# Nanobody contacts on an XRE family regulator

A leucine sits among lysines and an arginine on a helix near the start of the target, an XRE family transcriptional regulator from Bacillota. It offered a hydrophobic foothold in charged surroundings.

Target sequence: MTKETIAEKLLKLRSKKPRYEVAKEVGISLSALQMYENGQRIPRDDIKVRIANYYKVSVEAIFFDTKPHESCGSNEERRKTS

Starting nanobody: EVQLVESGGGLVQPGGSLRLSCAASGSISNAIYEAWYRQAPGKGRELVAGILFGITIHYADSVKGRFTISRDNAKNTLYLQMNSLRPEDTAVYYCAFLLDDSSTGIPKYYWGQGTLVTVSS

The predicted pose of the binder on its target:
């Protein structure tokens, strides 16, 4: 997973929540969160878990490349074939 | 406000199958995250399976190869197909959606009320 792909996911997950609020709840500095969201740094594994737990999303979904399940792929395949 | 209606729970023998459904009253096609969680008696709530941005799927290690999460956009419904069920799968299962709140733009979780799955001989 590239730093840019991770950053994009983190920005979408935070959406319009204040960055300082997320950093506080995750237990990281504001500058660290900014680096993750700007694509400048990938979090260490313990921080990955804290971020995933905060958003209640799996670590793998955010920080690792996994292919969509066929049902989700069926939606995209349906659009491609129609 | 999105309302979630879960169904498909019940009593089943070990090795059996169930399909859980979670029908949403509003559109879920643009959900940030869609997931099934479960909570066994005396334990914390744990993630079972999830779909991030409608693309990235993950399963808990304990259910990989036995459970399948899927979404039907036309029916606005999230499914969990549970095969080869075991007594340790006994829990209340909850569907959850992370959606942007239309008034604030801040993501908000919406939770179902839960459906009980009991795996017992």
């Amino acid at each position: 997973m590239t730093k840019e792909t991770i950053a994009e996911k983190l920005l979408k997950l935070r959406s319009k929540k204040p960055r300082y609020e997320v950093a506080k709840e995750v237990g990281i500095s504001l500058s660290a969160l900014q680096m993750y969201e700007n694509g400048q740094r990938i979090p260490r594994d313990d921080i990955k878990v804290r971020i995933a737990n905060y958003y209640k999303v799996s670590v793998e979904a955010i920080f690792f490349d996994t292919k969509p399940h066929e049902s989700c792929g069926s939606n995209e395949e349906r659009r491609k074939t129609s | 406000e999105v309302q979630l209606v879960e169904s498909g729970g019940g009593l089943v023998q070990p090795g059996g199958s169930l399909r859980l459904s979670c029908a949403a009253s509003g559109s879920i096609s643009n959900a940030i995250y869609e997931a099934w969680y479960r909570q066994a008696p005396g334990k914390g709530r744990e993630l079972v399976a999830g779909i991030l941005f409608g693309i990235t799927i993950h399963y808990a290690d304990s259910v990989k190869g036995r459970f399948t999460i899927s979404r039907d956009n036309a029916k606005n419904t999230l499914y969990l197909q549970m095969n080869s069920l075991r007594p340790e799968d006994t829990a209340v299962y909850y569907c959850a959606f992370l959606l942007d709140d239309s008034s604030t733009g801040i993501p908000k979780y919406y939770w179902g009320q839960g459906t009980l799955v009991t795996v017992s001989s």

Every structure and binding effect here was computed, and would need confirming by experiment. Each trial made one mutation in the incumbent, the best design up to that point. Residues are numbered sequentially along each chain, not by an antibody scheme.

## The target's Val57, Ser15 and Leu13 helix

The first trial put histidine in place of Tyr33, in the binder's CDR1. The starting design could not be reliably placed on the target, so the tyrosine had no assignable contacts. Taken alone, the variant was predicted to bind more tightly, and it became the incumbent. His33 rested against the target's Val57, where a smaller ring may have let the surfaces meet.

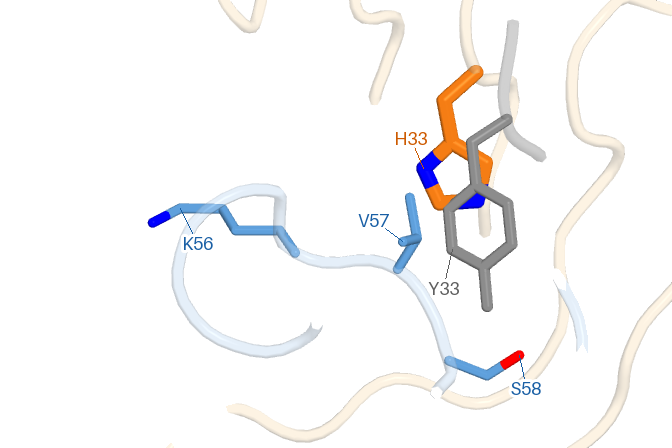
Histidine in place of Tyr33 near the target's Lys56, Val57 and Ser58, with the old side chain gray, the new one orange and target residues blue. Throughout, dashed lines are the polar contacts of just the one model drawn; the text follows the consensus of the predictions, so the two can differ.

Next came lysine in place of Asp100, a CDR3 residue hydrogen-bonded to the target's Ser15. Think of this mutation as a large downgrade to predicted binding. No dependable pose remained. Lysine cannot accept that hydrogen bond, and it brings positive charge toward an already basic stretch.

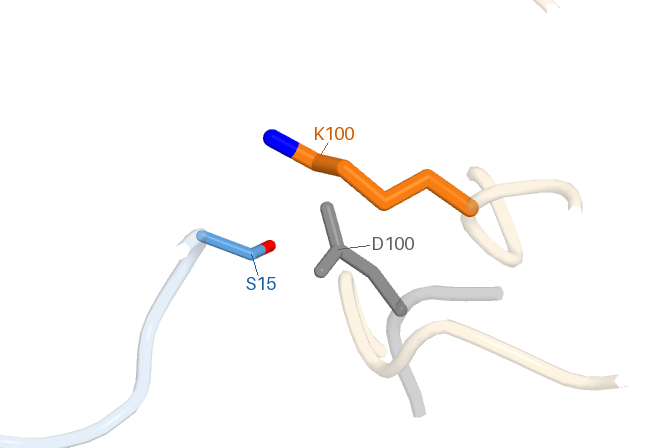
Lysine in place of Asp100, with the target's Ser15.

In CDR2, Phe53 lay against the target's Lys9, Lys12 and Leu13. Introducing tryptophan in its place sharply decreased predicted affinity and left the binder's position uncertain. Lysine stems offer a hydrophobic surface, but the double ring may have been too large for this one.

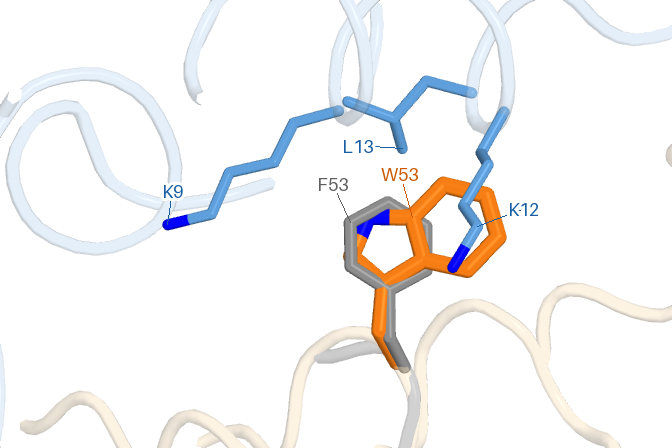
Tryptophan in place of Phe53, overlaid on the earlier pose with the target's Lys9, Lys12 and Leu13.

The following trial put valine in place of Asp100, the partner of the target's Ser15. This binder fell far short of the incumbent in modelled binding and had no settled pose. Since both a positive and a neutral replacement fared badly, the likely common cause was loss of the carboxylate and its hydrogen bond.

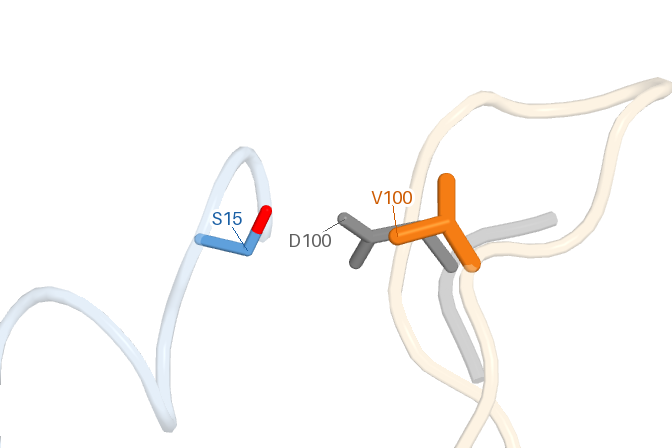
Valine in place of Asp100, overlaid on the earlier pose with the target's Ser15.

Histidine in place of Phe53 set a different ring against the target's Lys9, Lys12 and Leu13. It seemed from the prediction that the variant bound far less strongly, with no reliable placement. Histidine is smaller than phenylalanine, so bulk was an unlikely cause, and its polarity may have suited this hydrocarbon surface poorly.

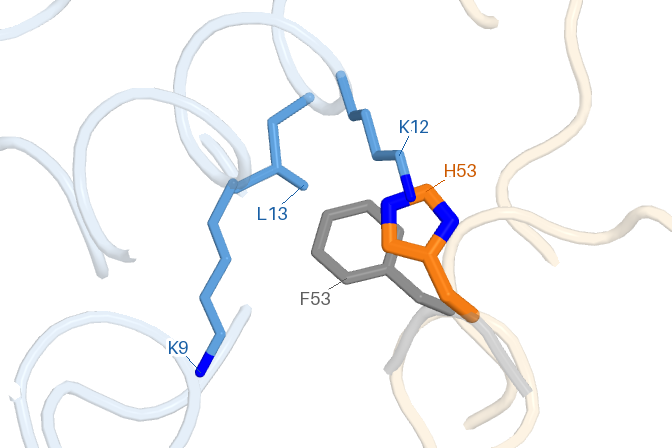
Histidine in place of Phe53, overlaid on the earlier pose with the target's Lys9, Lys12 and Leu13.

## The binder's CDR3 and neighbouring loops

The binder's Tyr109, in CDR3, hydrogen-bonded to the backbone of the target's Tyr55 and Lys56 and leaned on the latter. On its own, leucine in place of Tyr109 was expected to bind much less tightly than the incumbent. No trustworthy complex emerged. Leucine keeps hydrophobic character but lacks both ring and hydroxyl, and either loss could have mattered.

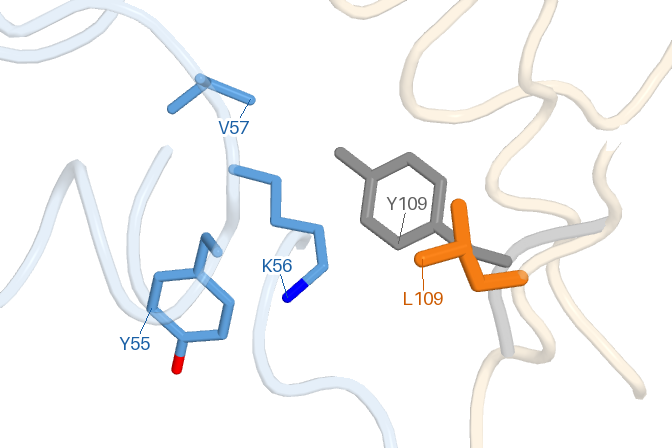
Leucine in place of Tyr109, overlaid on the earlier pose with the target's Tyr55, Lys56 and Val57.

Isoleucine in place of Phe53 brought an aliphatic side chain to the target's Lys9, Lys12 and Leu13. The mutation was best thought of as neutral for predicted binding, and the incumbent stayed. The pose shifted: Ile53 kept both lysines but lost Leu13, while the binder's Leu52 gained the target's Lys9, Leu13 and Ile62. The neighbour's gains plausibly offset the missing ring.

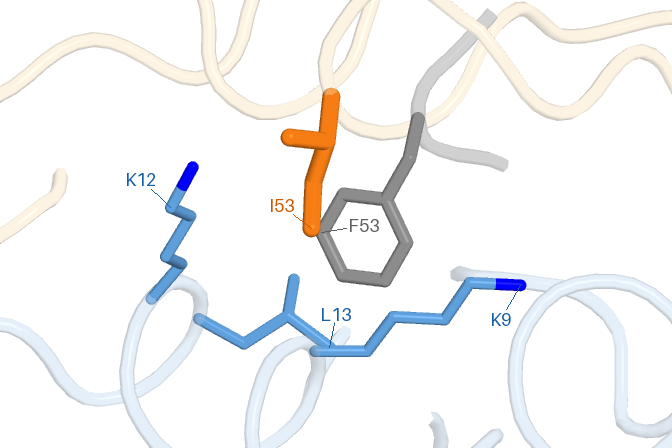
Isoleucine in place of Phe53, with the target's Lys9, Lys12 and Leu13.

Pro107, in CDR3, nestled against the target's Arg14 and Ser15. Introducing arginine in place of Pro107 greatly lowered computed affinity, and the pose became unreliable. The mutation probably loosened the loop, besides putting a long positive side chain beside the target's own basic residues.

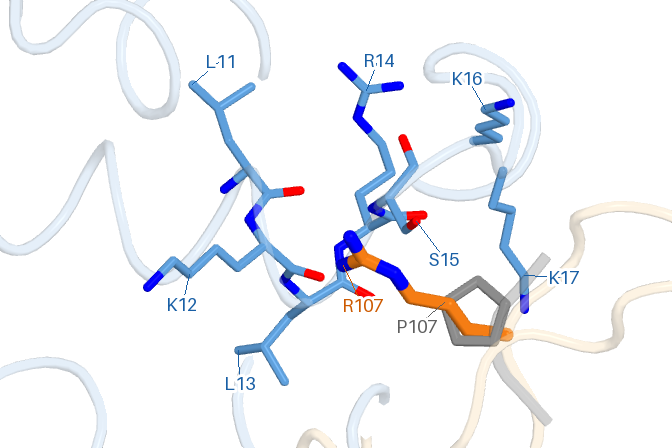
Arginine in place of Pro107, overlaid on the earlier pose with the target's Leu11 through Lys17.

In the incumbent's CDR2, Leu52 touched the target's Ala61. A binder carrying methionine in place of Leu52 badly underperformed in predicted binding and found no definite position. Both residues are hydrophobic, which suggested that leucine's compact, branched shape mattered.

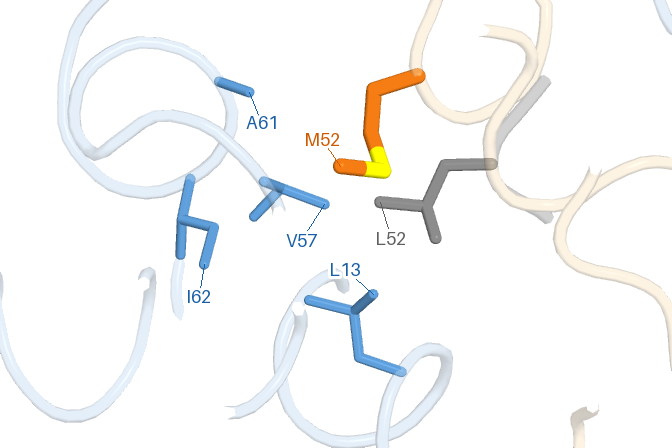
Methionine in place of Leu52, with the target's Leu13, Val57, Ala61 and Ile62.

Phenylalanine in place of Ile32 altered a CDR1 residue that met the target's Leu13. The variant appeared, by computation, to bind much more weakly, and it could not be placed with confidence. A rigid ring may not have fitted where two aliphatic side chains had met.

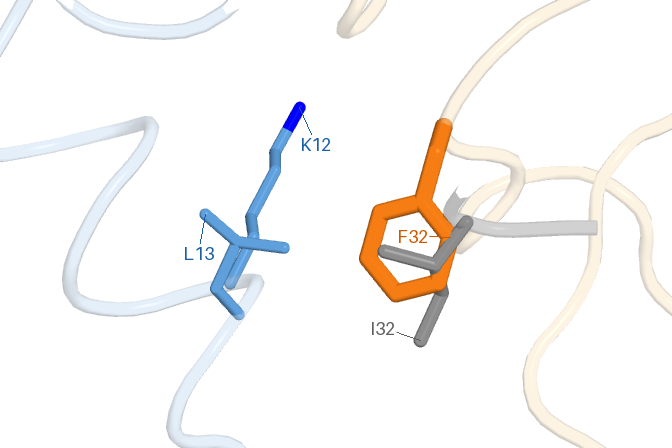
Phenylalanine in place of Ile32, with the target's Lys12 and Leu13.

Also in CDR1 came aspartate in place of Ser29, which had no persistent contact with the target. Taken alone, this variant was expected to bind more tightly, and it became the incumbent. The pose shifted, yet Asp29 made no lasting contact either, so contacts did not explain the gain. Long-range attraction to the basic site was one possibility.

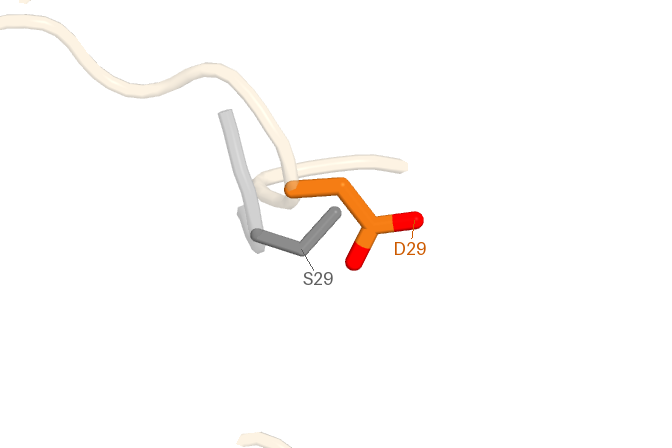
Aspartate in place of Ser29, with the old binder overlaid on the new pose and no target residue close enough to draw.

## Along the binder's CDR2

The binder's Ile57 rested on the target's Pro68. Proline in place of Ile57 could be regarded as neutral for predicted binding, and it was not kept. Pro57 had no regular partner, and the binder's Tyr109 lost its hydrogen bond to the target's Lys56 backbone. Those contacts seemed dispensable in this setting.

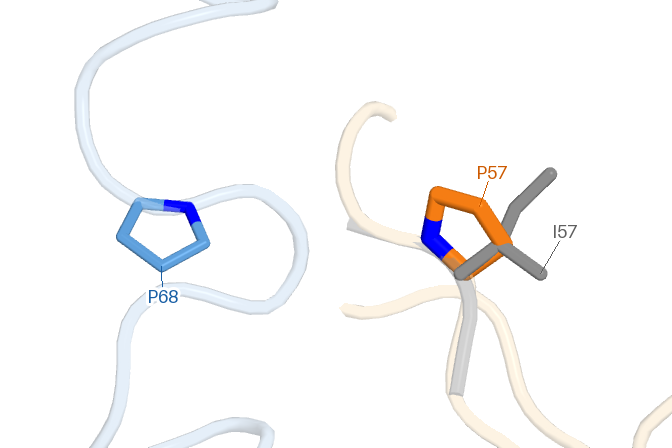
Proline in place of the binder's Ile57, with the target's Pro68.

The binder's His58 touched the target's Val57, Ser58 and Ala61, and hydrogen-bonded to that serine. Introducing serine in place of His58 increased predicted affinity, and the mutation was carried forward. The new serine kept only the hydrogen bond, while the binder's Leu52 gained contact with the target's Val57. A small polar group may have preserved the bond while allowing a closer approach.

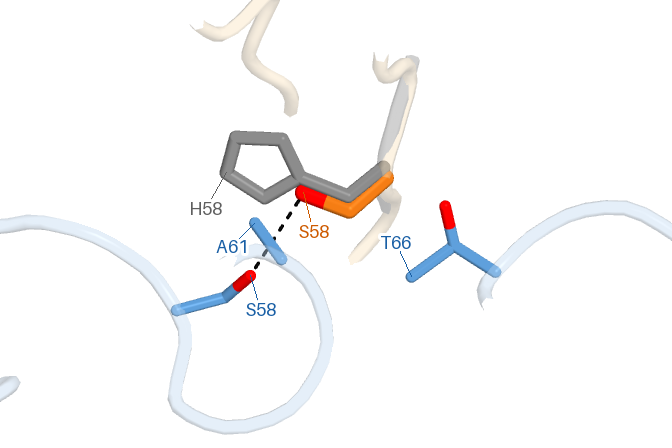
Serine in place of the binder's His58, with the old binder overlaid on the new pose and the target's Ser58, Ala61 and Thr66 drawn.

Proline in place of Ile57 was then tried in the new incumbent, where the binder's isoleucine only grazed the target's Thr66 and Lys67. This time the variant trailed far behind in modelled binding, without a credible pose. Such faint contacts did not explain the drop. The same mutation had behaved differently once its neighbour changed, perhaps through an effect on the local backbone.

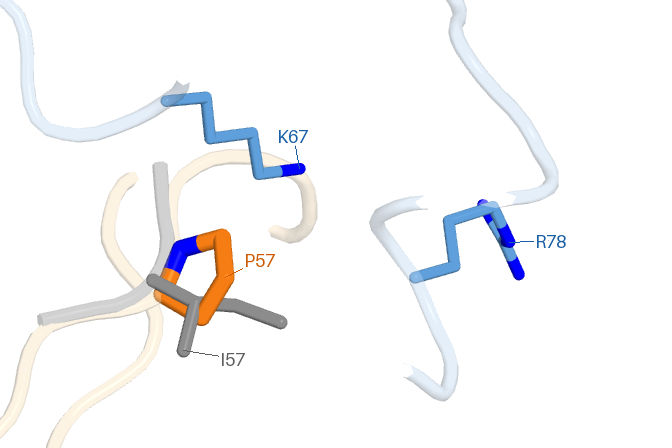
Proline in place of the binder's Ile57, overlaid on the earlier pose with the target's Lys67 and Arg78.

Tyrosine in place of Leu52 enlarged a binder residue now lying against the target's Val57 and Ala61. It seemed that the variant bound far less strongly in the prediction, and its placement was uncertain. Together with the methionine result, this suggested a snug space that tolerated neither a longer chain nor a ring.

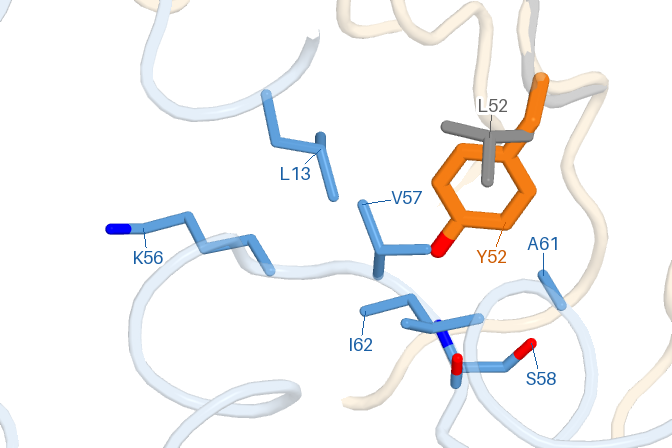
Tyrosine in place of Leu52, overlaid on the earlier pose with target residues including Leu13, Val57, Ala61 and Ile62.

Next was asparagine in place of the binder's Ser58, which hydrogen-bonded to the target's Ser58. By itself, the mutation was predicted to weaken binding greatly, and no clear pose survived. Asparagine can form hydrogen bonds, as histidine had here, so serine's advantage over both probably lay in its size and geometry.

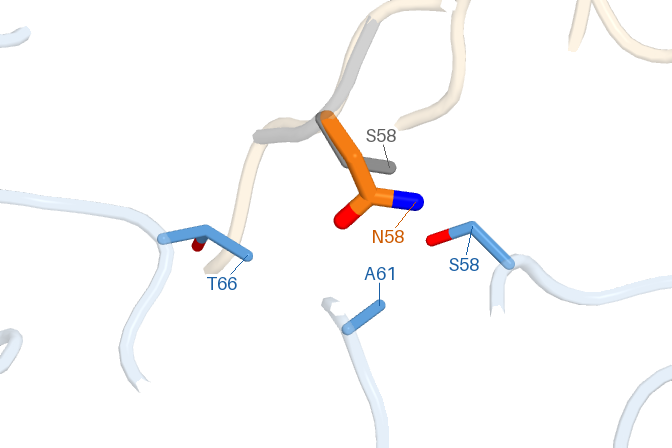
Asparagine in place of the binder's Ser58, overlaid on the earlier pose with the target's Ser58, Ala61 and Thr66.

Leucine in place of Ile57 moved a branch point in the binder residue that brushed the target's Thr66 and Lys67. Think of it as a steep downgrade to computed binding, with no dependable pose. Again the contacts gave little explanation, though isoleucine's branching next to the backbone may have helped shape this incumbent's CDR2.

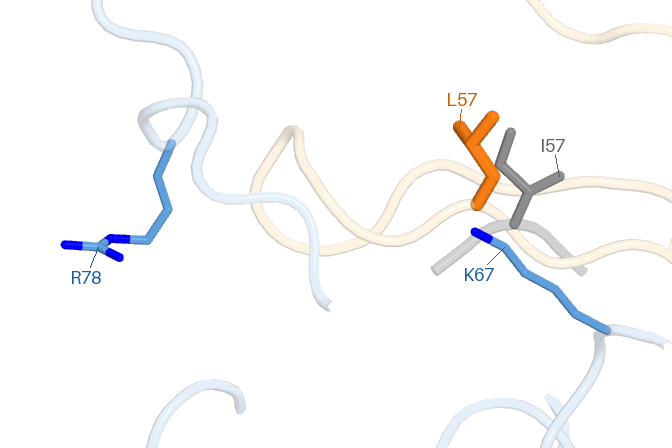
Leucine in place of the binder's Ile57, with the target's Lys67 and Arg78.

The binder's Phe53 by now touched the target's Lys9 and Lys12. Introducing leucine in place of Phe53 raised predicted affinity and gave a new incumbent. Leu53 kept both lysines, and the binder's Leu52 added the target's Lys9, Leu13 and Ile62. A compact nonpolar side chain apparently let its neighbour settle in. Isoleucine had brought the same added contacts for no net gain, but in an earlier incumbent, so the two were not directly comparable.

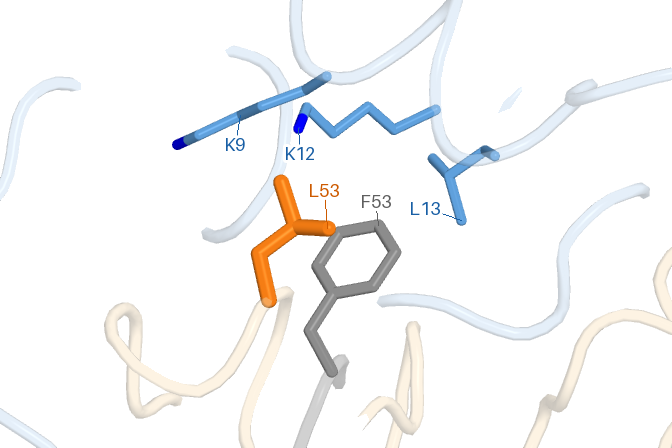
Leucine in place of Phe53, with the target's Lys9, Lys12 and Leu13.

## The whole interface

The best design overall carried Asp29, His33, Leu53 and Ser58. It was predicted to bind far better than the start, with a confidently modelled interface.

Final nanobody: EVQLVESGGGLVQPGGSLRLSCAASGSIDNAIHEAWYRQAPGKGRELVAGILLGITISYADSVKGRFTISRDNAKNTLYLQMNSLRPEDTAVYYCAFLLDDSSTGIPKYYWGQGTLVTVSS

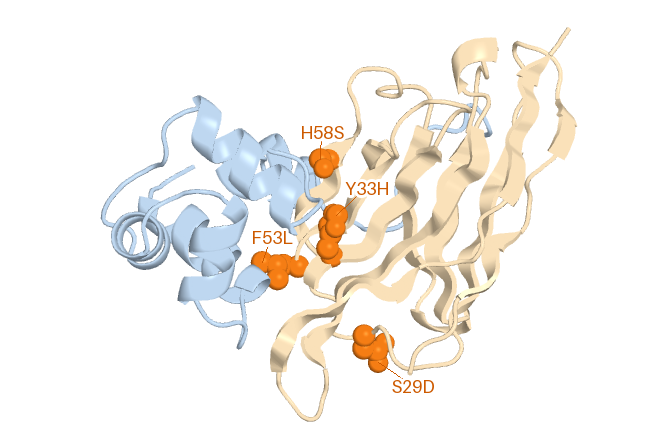
The final complex, with the target pale blue, the binder pale orange and the side chains that differ from the start as orange spheres.

The predictions favored a compact hydrophobic core. The binder's Leu52 spanned the target's Lys9, Leu13, Val57, Ala61 and Ile62, flanked by binder Ile32 on Leu13, Leu53 on the two lysines and His33 on Val57.

Around that core they favored well-placed polar groups: binder Asp100 bonded to the target's Ser15, a small serine at 58 facing the target's Ser58, and Tyr109 reaching the target's Tyr55 and Lys56 backbone. They also favored proline at binder position 107, isoleucine at 57 and aspartate at 29, the last two for unclear reasons. Among untested framework contacts, the binder's Tyr37 and Trp111 met the target's Lys56, and its Lys64 formed a salt bridge with the target's Glu60.

By these predictions, a binder should avoid larger side chains at 32, 52 and 58, tryptophan or histidine at 53, loss of the carboxylate at 100 or the tyrosine at 109, and positive charge facing the target's basic stretch from Arg14 to Lys17.